# Mutating a minibinder against a Variovorax isomerase

The target is an isomerase from Variovorax.

Target sequence: MTHSATVQTYSSAWSQATEQGIREALALCWTPASTYTDPITPTATGPEELAAVILDFRARYPGAFIVPASQLDVHHTVGRFAWLLKSPAPLEADGTAYGLEMDGFDYVEFSEDGGRILKITGFFGPLRA

Starting binder sequence: SEEEEEREEKKEEARELVEEVVQVPPEDRAEVLKDVLEEMGFSEDMSKILTIQILAIPNIFQAAGDDELVEEQIDSFVNNLLEELEDQ

Backbone model:
Amino acid sequence: MTHSATVQTYSSAWSQATEQGIREALALCWTPASTYTDPITPTATGPEELAAVILDFRARYPGAFIVPASQLDVHHTVGRFAWLLKSPAPLEADGTAYGLEMDGFDYVEFSEDGGRILKITGFFGPLRA
Amino acid sequence: SEEEEEREEKKEEARELVEEVVQVPPEDRAEVLKDVLEEMGFSEDMSKILTIQILAIPNIFQAAGDDELVEEQIDSFVNNLLEELEDQ
Repeated sequence: MTHSATVQTYSSAWSQATEQGIREALALCWTPASTYTDPITPTATGPEELAAVILDFRARYPGAFIVPASQLDVHHTVGRFAWLLKSPAPLEADGTAYGLEMDGFDYVEFSEDGGRILKITGFFGPLRA
Repeated sequence: SEEEEEREEKKEEARELVEEVVQVPPEDRAEVLKDVLEEMGFSEDMSKILTIQILAIPNIFQAAGDDELVEEQIDSFVNNLLEELEDQ
């Protein structure tokens, strides 16, 4: 997979209808050593821990979904992209209220061939001036 | 251009596929998508990848009710597909 297709597969995991869909998406784009972190999630290592993070998100915000909100900006083995979280119920993260939508962005570290994600570091909200 | 016409054709095909799959119970969507993609000529491996990428779009359509957002996801999917095919 290209870098962009790998990120698309990863992003789809957050919007899958079923636990099996989440696990299948991660099987295509993640590794046992890959890590995920964001402002409210301690480091999750491997696909099992990340699936648990996604399932907890789905349970906390039923009907919510995340979509990519920009093209992937990539050079060498690193990249970044914006995402948009939408929810039918008000969102709160790390003491901040976001209403029904939350912007964010991820920094990505890829495998050499771009077909796997080795690390995601997520950030919530816009950059401060 | 010939490239823009191909992209628009793929977008229309993807849109029609999403509209058909929304009619399928969620638990059956993956198998239906995979079978249709294989009948369209994609390999078993590619059909699996494309199935996972597409599966999120029907869920977003049903959750959001936002046709513009769904169209953006279809456009992104097609652009990534064409890039993937060029890389082969």

Every structure and every change in binding described here is predicted, not measured.

## 1. S76M

What does S76M, in binder helix 4, do to the starting design?

Prediction: The modelled interface improves. S76 only grazes target Q8, whereas methionine packs against target P68 and A69, probably thanks to its longer, nonpolar side chain. Binder Q73 also gains a hydrogen bond to the P68 backbone. This mutant becomes the parent sequence, the best design so far and the basis for further mutations.

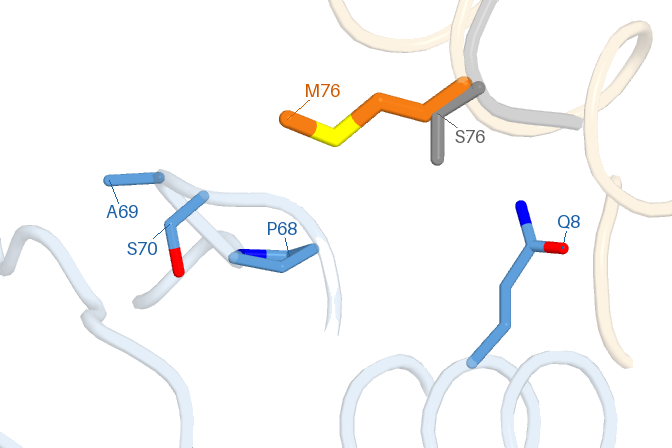
S76M beside target Q8, P68 and A69, with the old side chain gray, the new one orange and target residues blue. In every panel, a dashed line is a polar contact in that particular model; the description keeps to bonds found in a majority of the models.

## 2. K48S and Q53E

How does helix 3 respond to K48S with Q53E?

Prediction: The modelled interface deteriorates sharply, and no reliable binding arrangement emerges. K48 has no stable partner, but Q53 packs against target Q8 and hydrogen-bonds to T9 and the A5 backbone. Glutamate adds a charge and lacks glutamine's hydrogen-bond donor, a plausible cause, although K48S may contribute. The parent sequence stays.

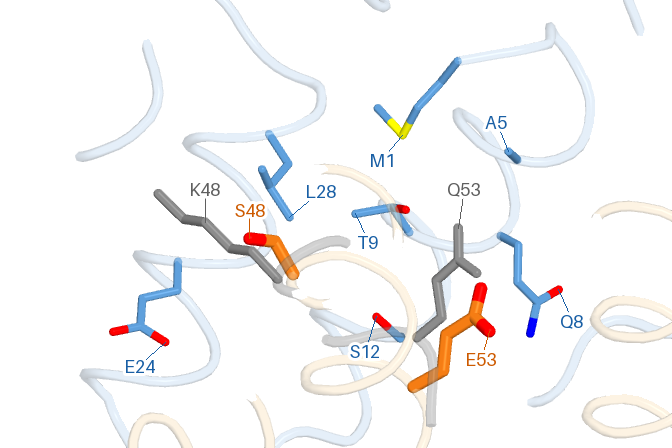
K48S and Q53E with target A5, Q8, T9, E24 and L28.

## 3. A56E and E84K

What follows from A56E in helix 3 and E84K in helix 4?

Prediction: The pair is expected to hurt badly, leaving the binder's placement uncertain. In the parent sequence, A56 sits against target S12 and S15, while E84 touches target M1 and hydrogen-bonds to T2. Glutamate may crowd the first site, and lysine may disrupt the second. Neither is kept.

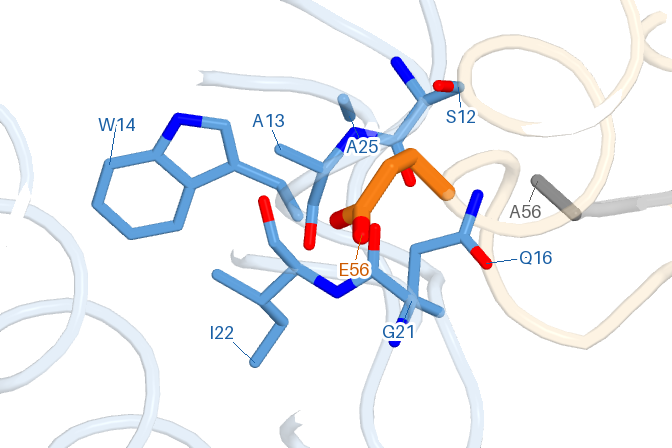
A56E, overlaid on the parent pose, near target S12, Q16 and A25.

## 4. I49A

What happens when I49A shortens a helix 3 side chain?

Prediction: Predicted affinity is lower. Isoleucine packs against hydrophobic target M1 and L28, which alanine scarcely reaches. Hydrogen bonds from binder I52 and Q53 to target S12 and A5, respectively, also disappear, suggesting that this bulk helps seat the helix. I49 stays.

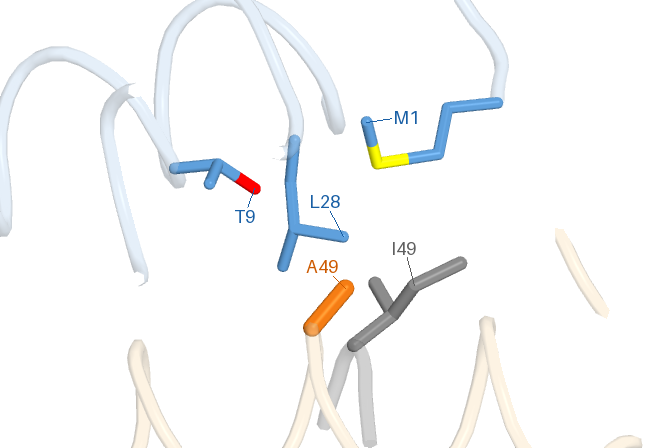
I49A with target M1, T9 and L28.

## 5. A56R and I60V

How do A56R and I60V, both in helix 3, fare?

Prediction: The predicted effect is negative. Arginine meets target P68 instead of S12 and S15, while valine keeps target F65 but loses S15 and V67. Position 56 may be too confined for a long side chain of either charge, though the shorter valine could also be responsible. Both mutations are dropped.

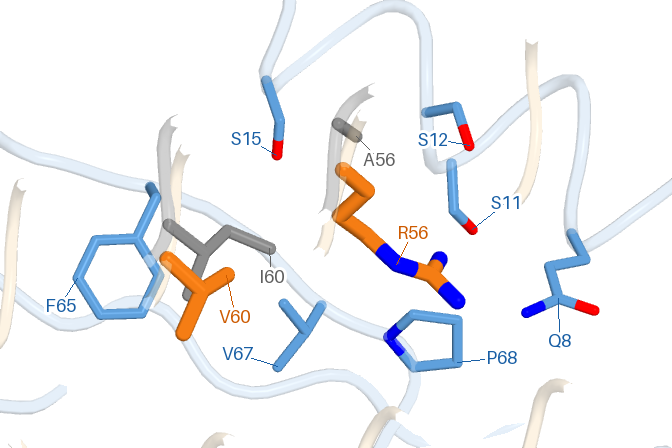
A56R and I60V with target S12, S15, F65, V67 and P68.

## 6. K10L and I52A

What comes of K10L in helix 1 plus I52A in helix 3?

Prediction: Predicted affinity is higher. A52 gives up packing against target E24 and L28 but retains A25 and its backbone hydrogen bonds to S12 and Q16. Binder Q53 gains packing against target T9. A smaller residue may let the helix settle, but K10L, despite making no lasting target contact, could also matter. Both enter the parent sequence.

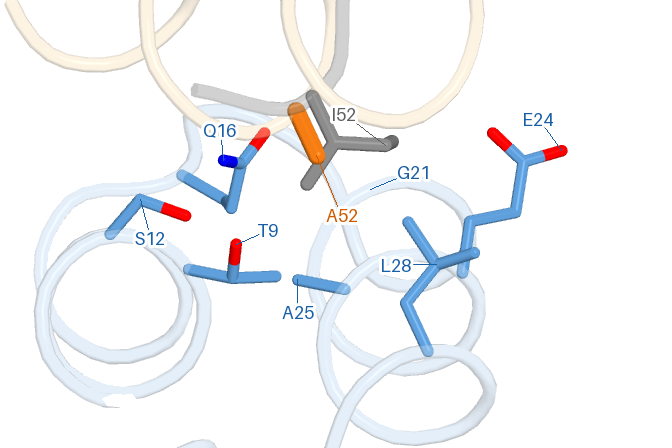
I52A with target S12, Q16, E24, A25 and L28.

## 7. A64M and E84I

What is the effect of A64M in helix 3 with E84I in helix 4?

Prediction: The modelled interface deteriorates greatly. Residue 64 trades target F65 for K86. Isoleucine at 84 keeps target A5 but loses M1 and T2, and its side chain cannot hydrogen-bond. Binder A52 and A56 also lose contacts, hinting that helix 3 shifts. The parent sequence is unchanged.

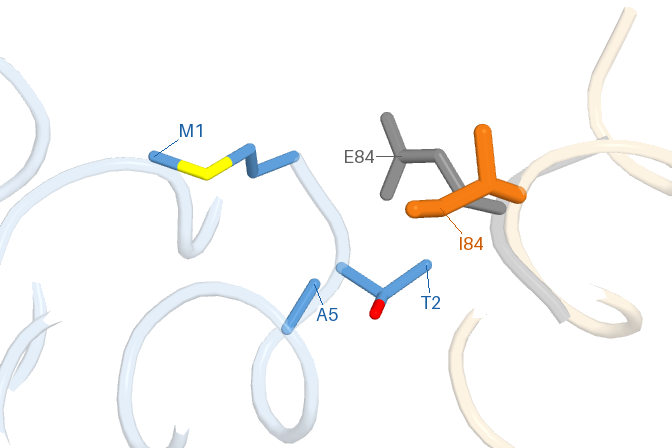
E84I with target M1, T2 and A5.

## 8. D66S

How does D66S, in the loop between helices 3 and 4, affect binding?

Prediction: This mutation is expected to hurt. Aspartate forms a salt bridge with target K86, whereas neutral serine finds no steady partner. Binder L69 also loses K86, and Q73 loses its hydrogen bond to target P68. The charge pair appears to anchor this region, and D66 is retained.

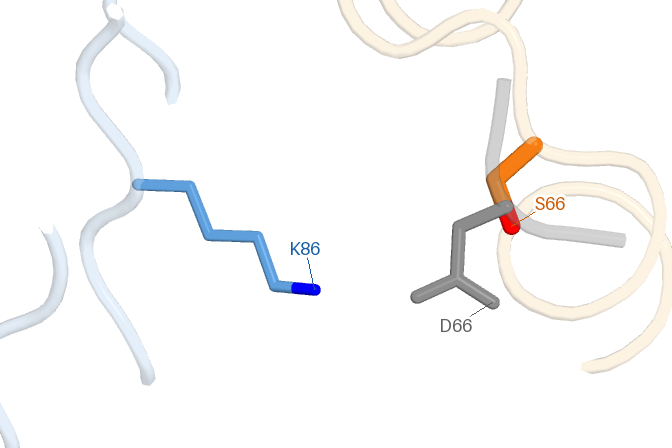
D66S with target K86.

## 9. I49V and Q53I

What do I49V and Q53I do in helix 3?

Prediction: Together they lower predicted affinity. Valine holds target M1 but not L28, which binder K48 now contacts. Isoleucine at 53 still meets target Q8 but cannot supply the hydrogen bonds to A5 and T9. Either loss could explain the result, and the mutant is set aside.

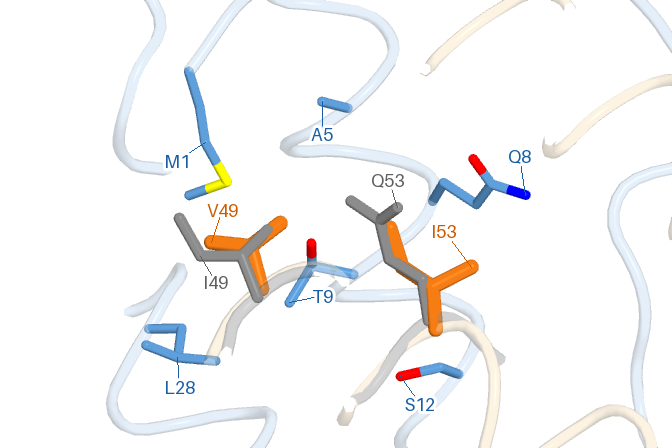
I49V and Q53I with target M1, A5, Q8, T9 and L28.

## 10. Q53I, M76L and D87A

What if Q53I accompanies the helix 4 mutations M76L and D87A?

Prediction: The modelled interface deteriorates. Position 53 again loses its hydrogen bonds, leucine preserves contact with target P68, and alanine at 87 nearly loses target T2. Binder E83 gains a hydrogen bond to target S4, apparently too little compensation. None is carried forward.

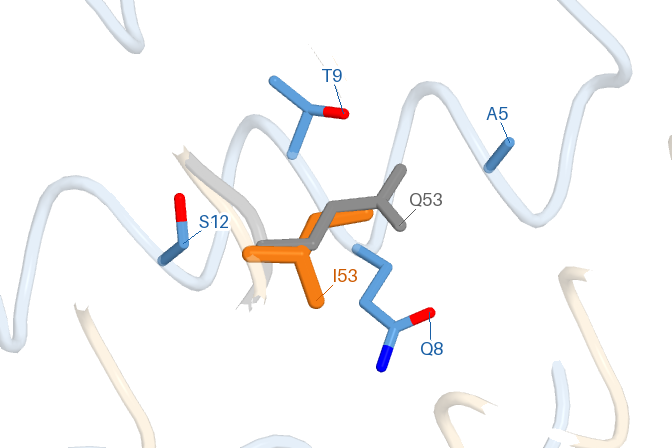
Q53I with target A5, Q8, T9 and S12.

## 11. Q53L and M76Q

How does Q53L with M76Q compare with the parent sequence?

Prediction: Predicted affinity is much lower. Leucine keeps only target Q8, again suggesting that this site needs hydrogen bonding. Glutamine at 76 still touches target P68, although a polar amide may suit that ring less well, and binder Q73 loses its bond to the P68 backbone. The parent sequence stands.

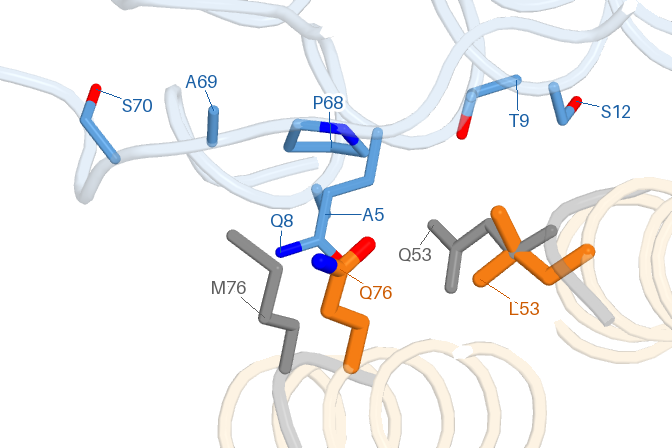
Q53L and M76Q with target A5, Q8, T9 and P68.

## 12. E71D and N80T

What results from E71D and N80T in helix 4?

Prediction: The predicted effect is positive. Threonine loses asparagine's hydrogen bond to target Q8 but packs against A5 as well as S4 and Q8, perhaps through its methyl group. Binder E83 gains a hydrogen bond to target S4. Position 71 has no persistent target contact, though its contribution cannot be separated. Both mutations join the parent sequence.

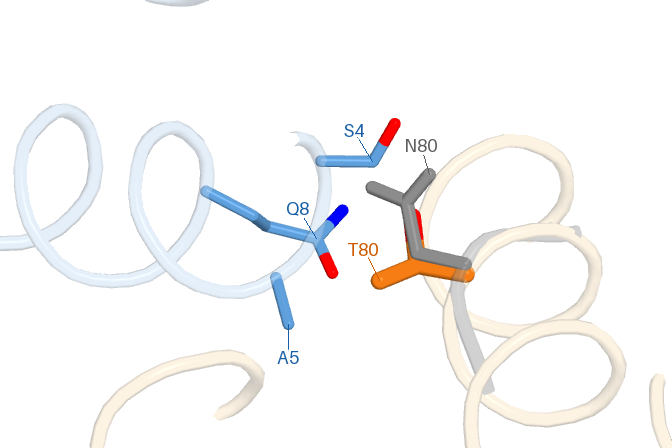
N80T with target S4, A5 and Q8.

## 13. E5K and I49A

What happens when E5K in helix 1 is paired with I49A?

Prediction: This mutant is expected to hurt considerably. Position 5 has no steady target partner either way. Alanine again gives up firm packing against target M1, and binder A52 and Q53 lose hydrogen bonds. New contacts from binder M46 and K48 apparently cannot compensate. The contacts do not explain why the drop exceeds that of I49A alone. Neither mutation is kept.

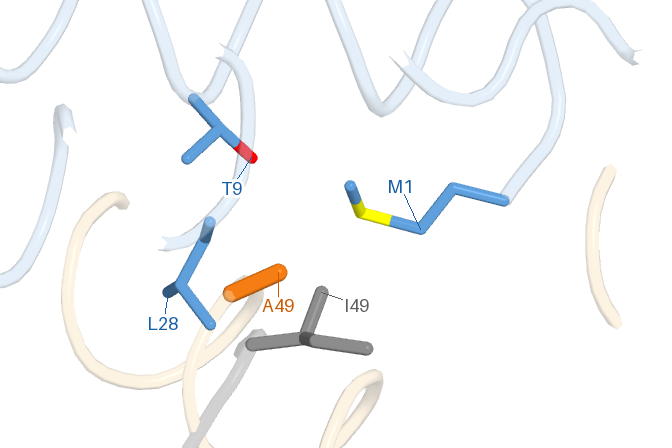
I49A beside target M1, T9 and L28.

## 14. R29L and E84P

How do R29L in helix 2 and E84P in helix 4 fare?

Prediction: The predicted effect is strongly negative, with no dependable model of the complex. R29 only brushes target A17, whereas E84 contacts target M1 and hydrogen-bonds to the T2 backbone. Proline cannot make that bond and tends to distort helices, so it is the likelier cause. Both are discarded.

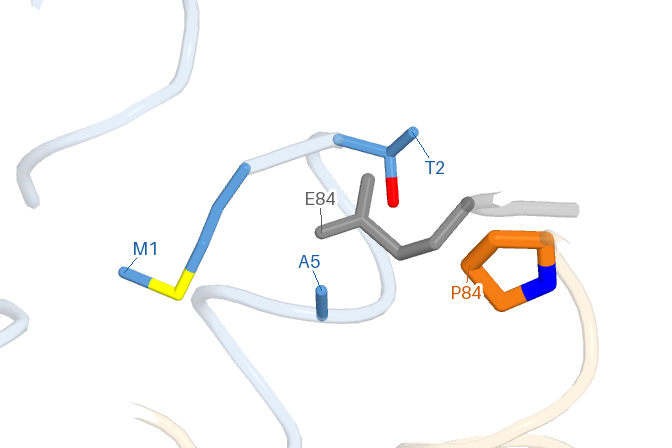
E84P, overlaid on the parent pose, with target M1, T2 and A5.

## 15. A63V and A64R

What do A63V and A64R do at the end of helix 3?

Prediction: Predicted affinity is far lower. Both alanines rest against target F65. Valine meets target G63 instead, and arginine finds no stable contact. Binder A56 and I60 also lose target S15. Small side chains probably let the helix lie close to the aromatic ring, and the alanines remain.

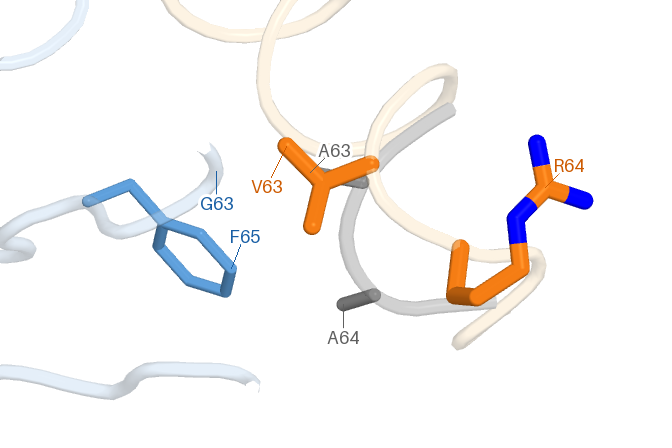
A63V and A64R with target G63 and F65.

## 16. P26Q, K48R and P58T

What follows from P26Q in helix 2 with K48R and P58T in helix 3?

Prediction: The modelled interface improves greatly. Glutamine packs against target T18, which proline hardly reaches. Where lysine only skims target L28, arginine packs against it and forms a salt bridge with target E24. Position 58 makes no steady contact, though replacing prolines may stabilize the helices. Binder I49 regains target L28, while A52, Q53 and L55 lose some contacts. No mutation can be credited alone, and all are kept.

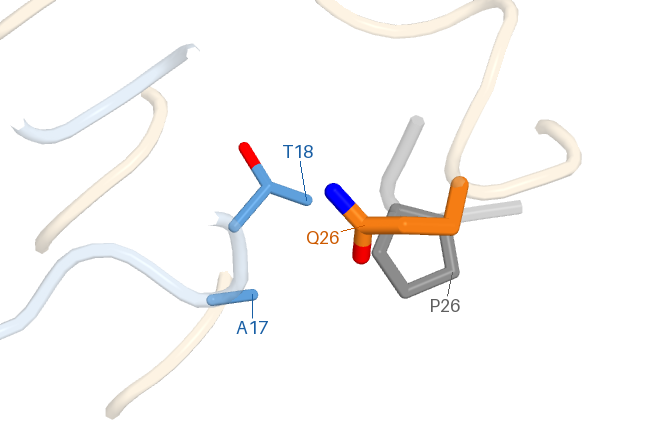
P26Q with target A17 and T18.

## What this target wants from a binder

The best design combines K10L, P26Q, K48R, I52A, P58T, E71D, S76M and N80T. Its interface is confidently modelled, and its predicted affinity is much higher than the starting design's.

Final binder sequence: SEEEEEREELKEEARELVEEVVQVPQEDRAEVLKDVLEEMGFSEDMSRILTAQILAITNIFQAAGDDELVDEQIDMFVNTLLEELEDQ

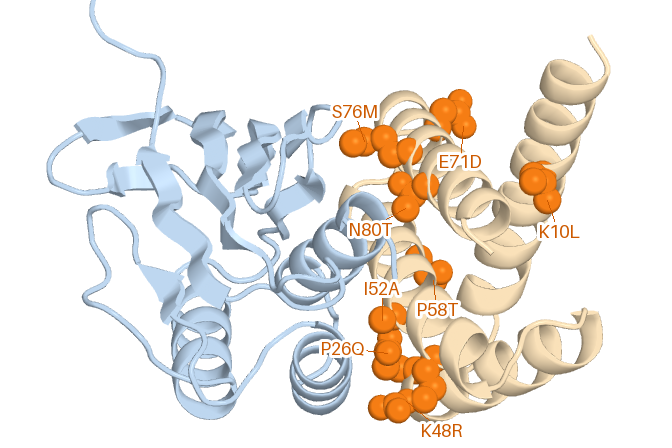
The final complex, with the target pale blue, the binder pale orange and side chains that differ from the start as orange spheres.

The predictions favor an interface carried by binder helices 3 and 4. They favor sizeable hydrophobic side chains at 49 (against target M1 and L28), 60 (target F65 and V67) and 76 (target P68), with small alanines at 52, 56, 63 and 64 and threonine at 80.

The favored polar contacts are hydrogen bonds from Q53 to target T9 and from E84 to target T2, plus salt bridges from D66 to target K86 and from R48 to target E24. Only positions 49, 66 and 76 are tested alone, so the other preferences are less certain.

The predictions argue against shortening I49, removing the charge at 66, enlarging 56, 63 or 64, and replacing Q53 or E84 with side chains that cannot keep their hydrogen bonds.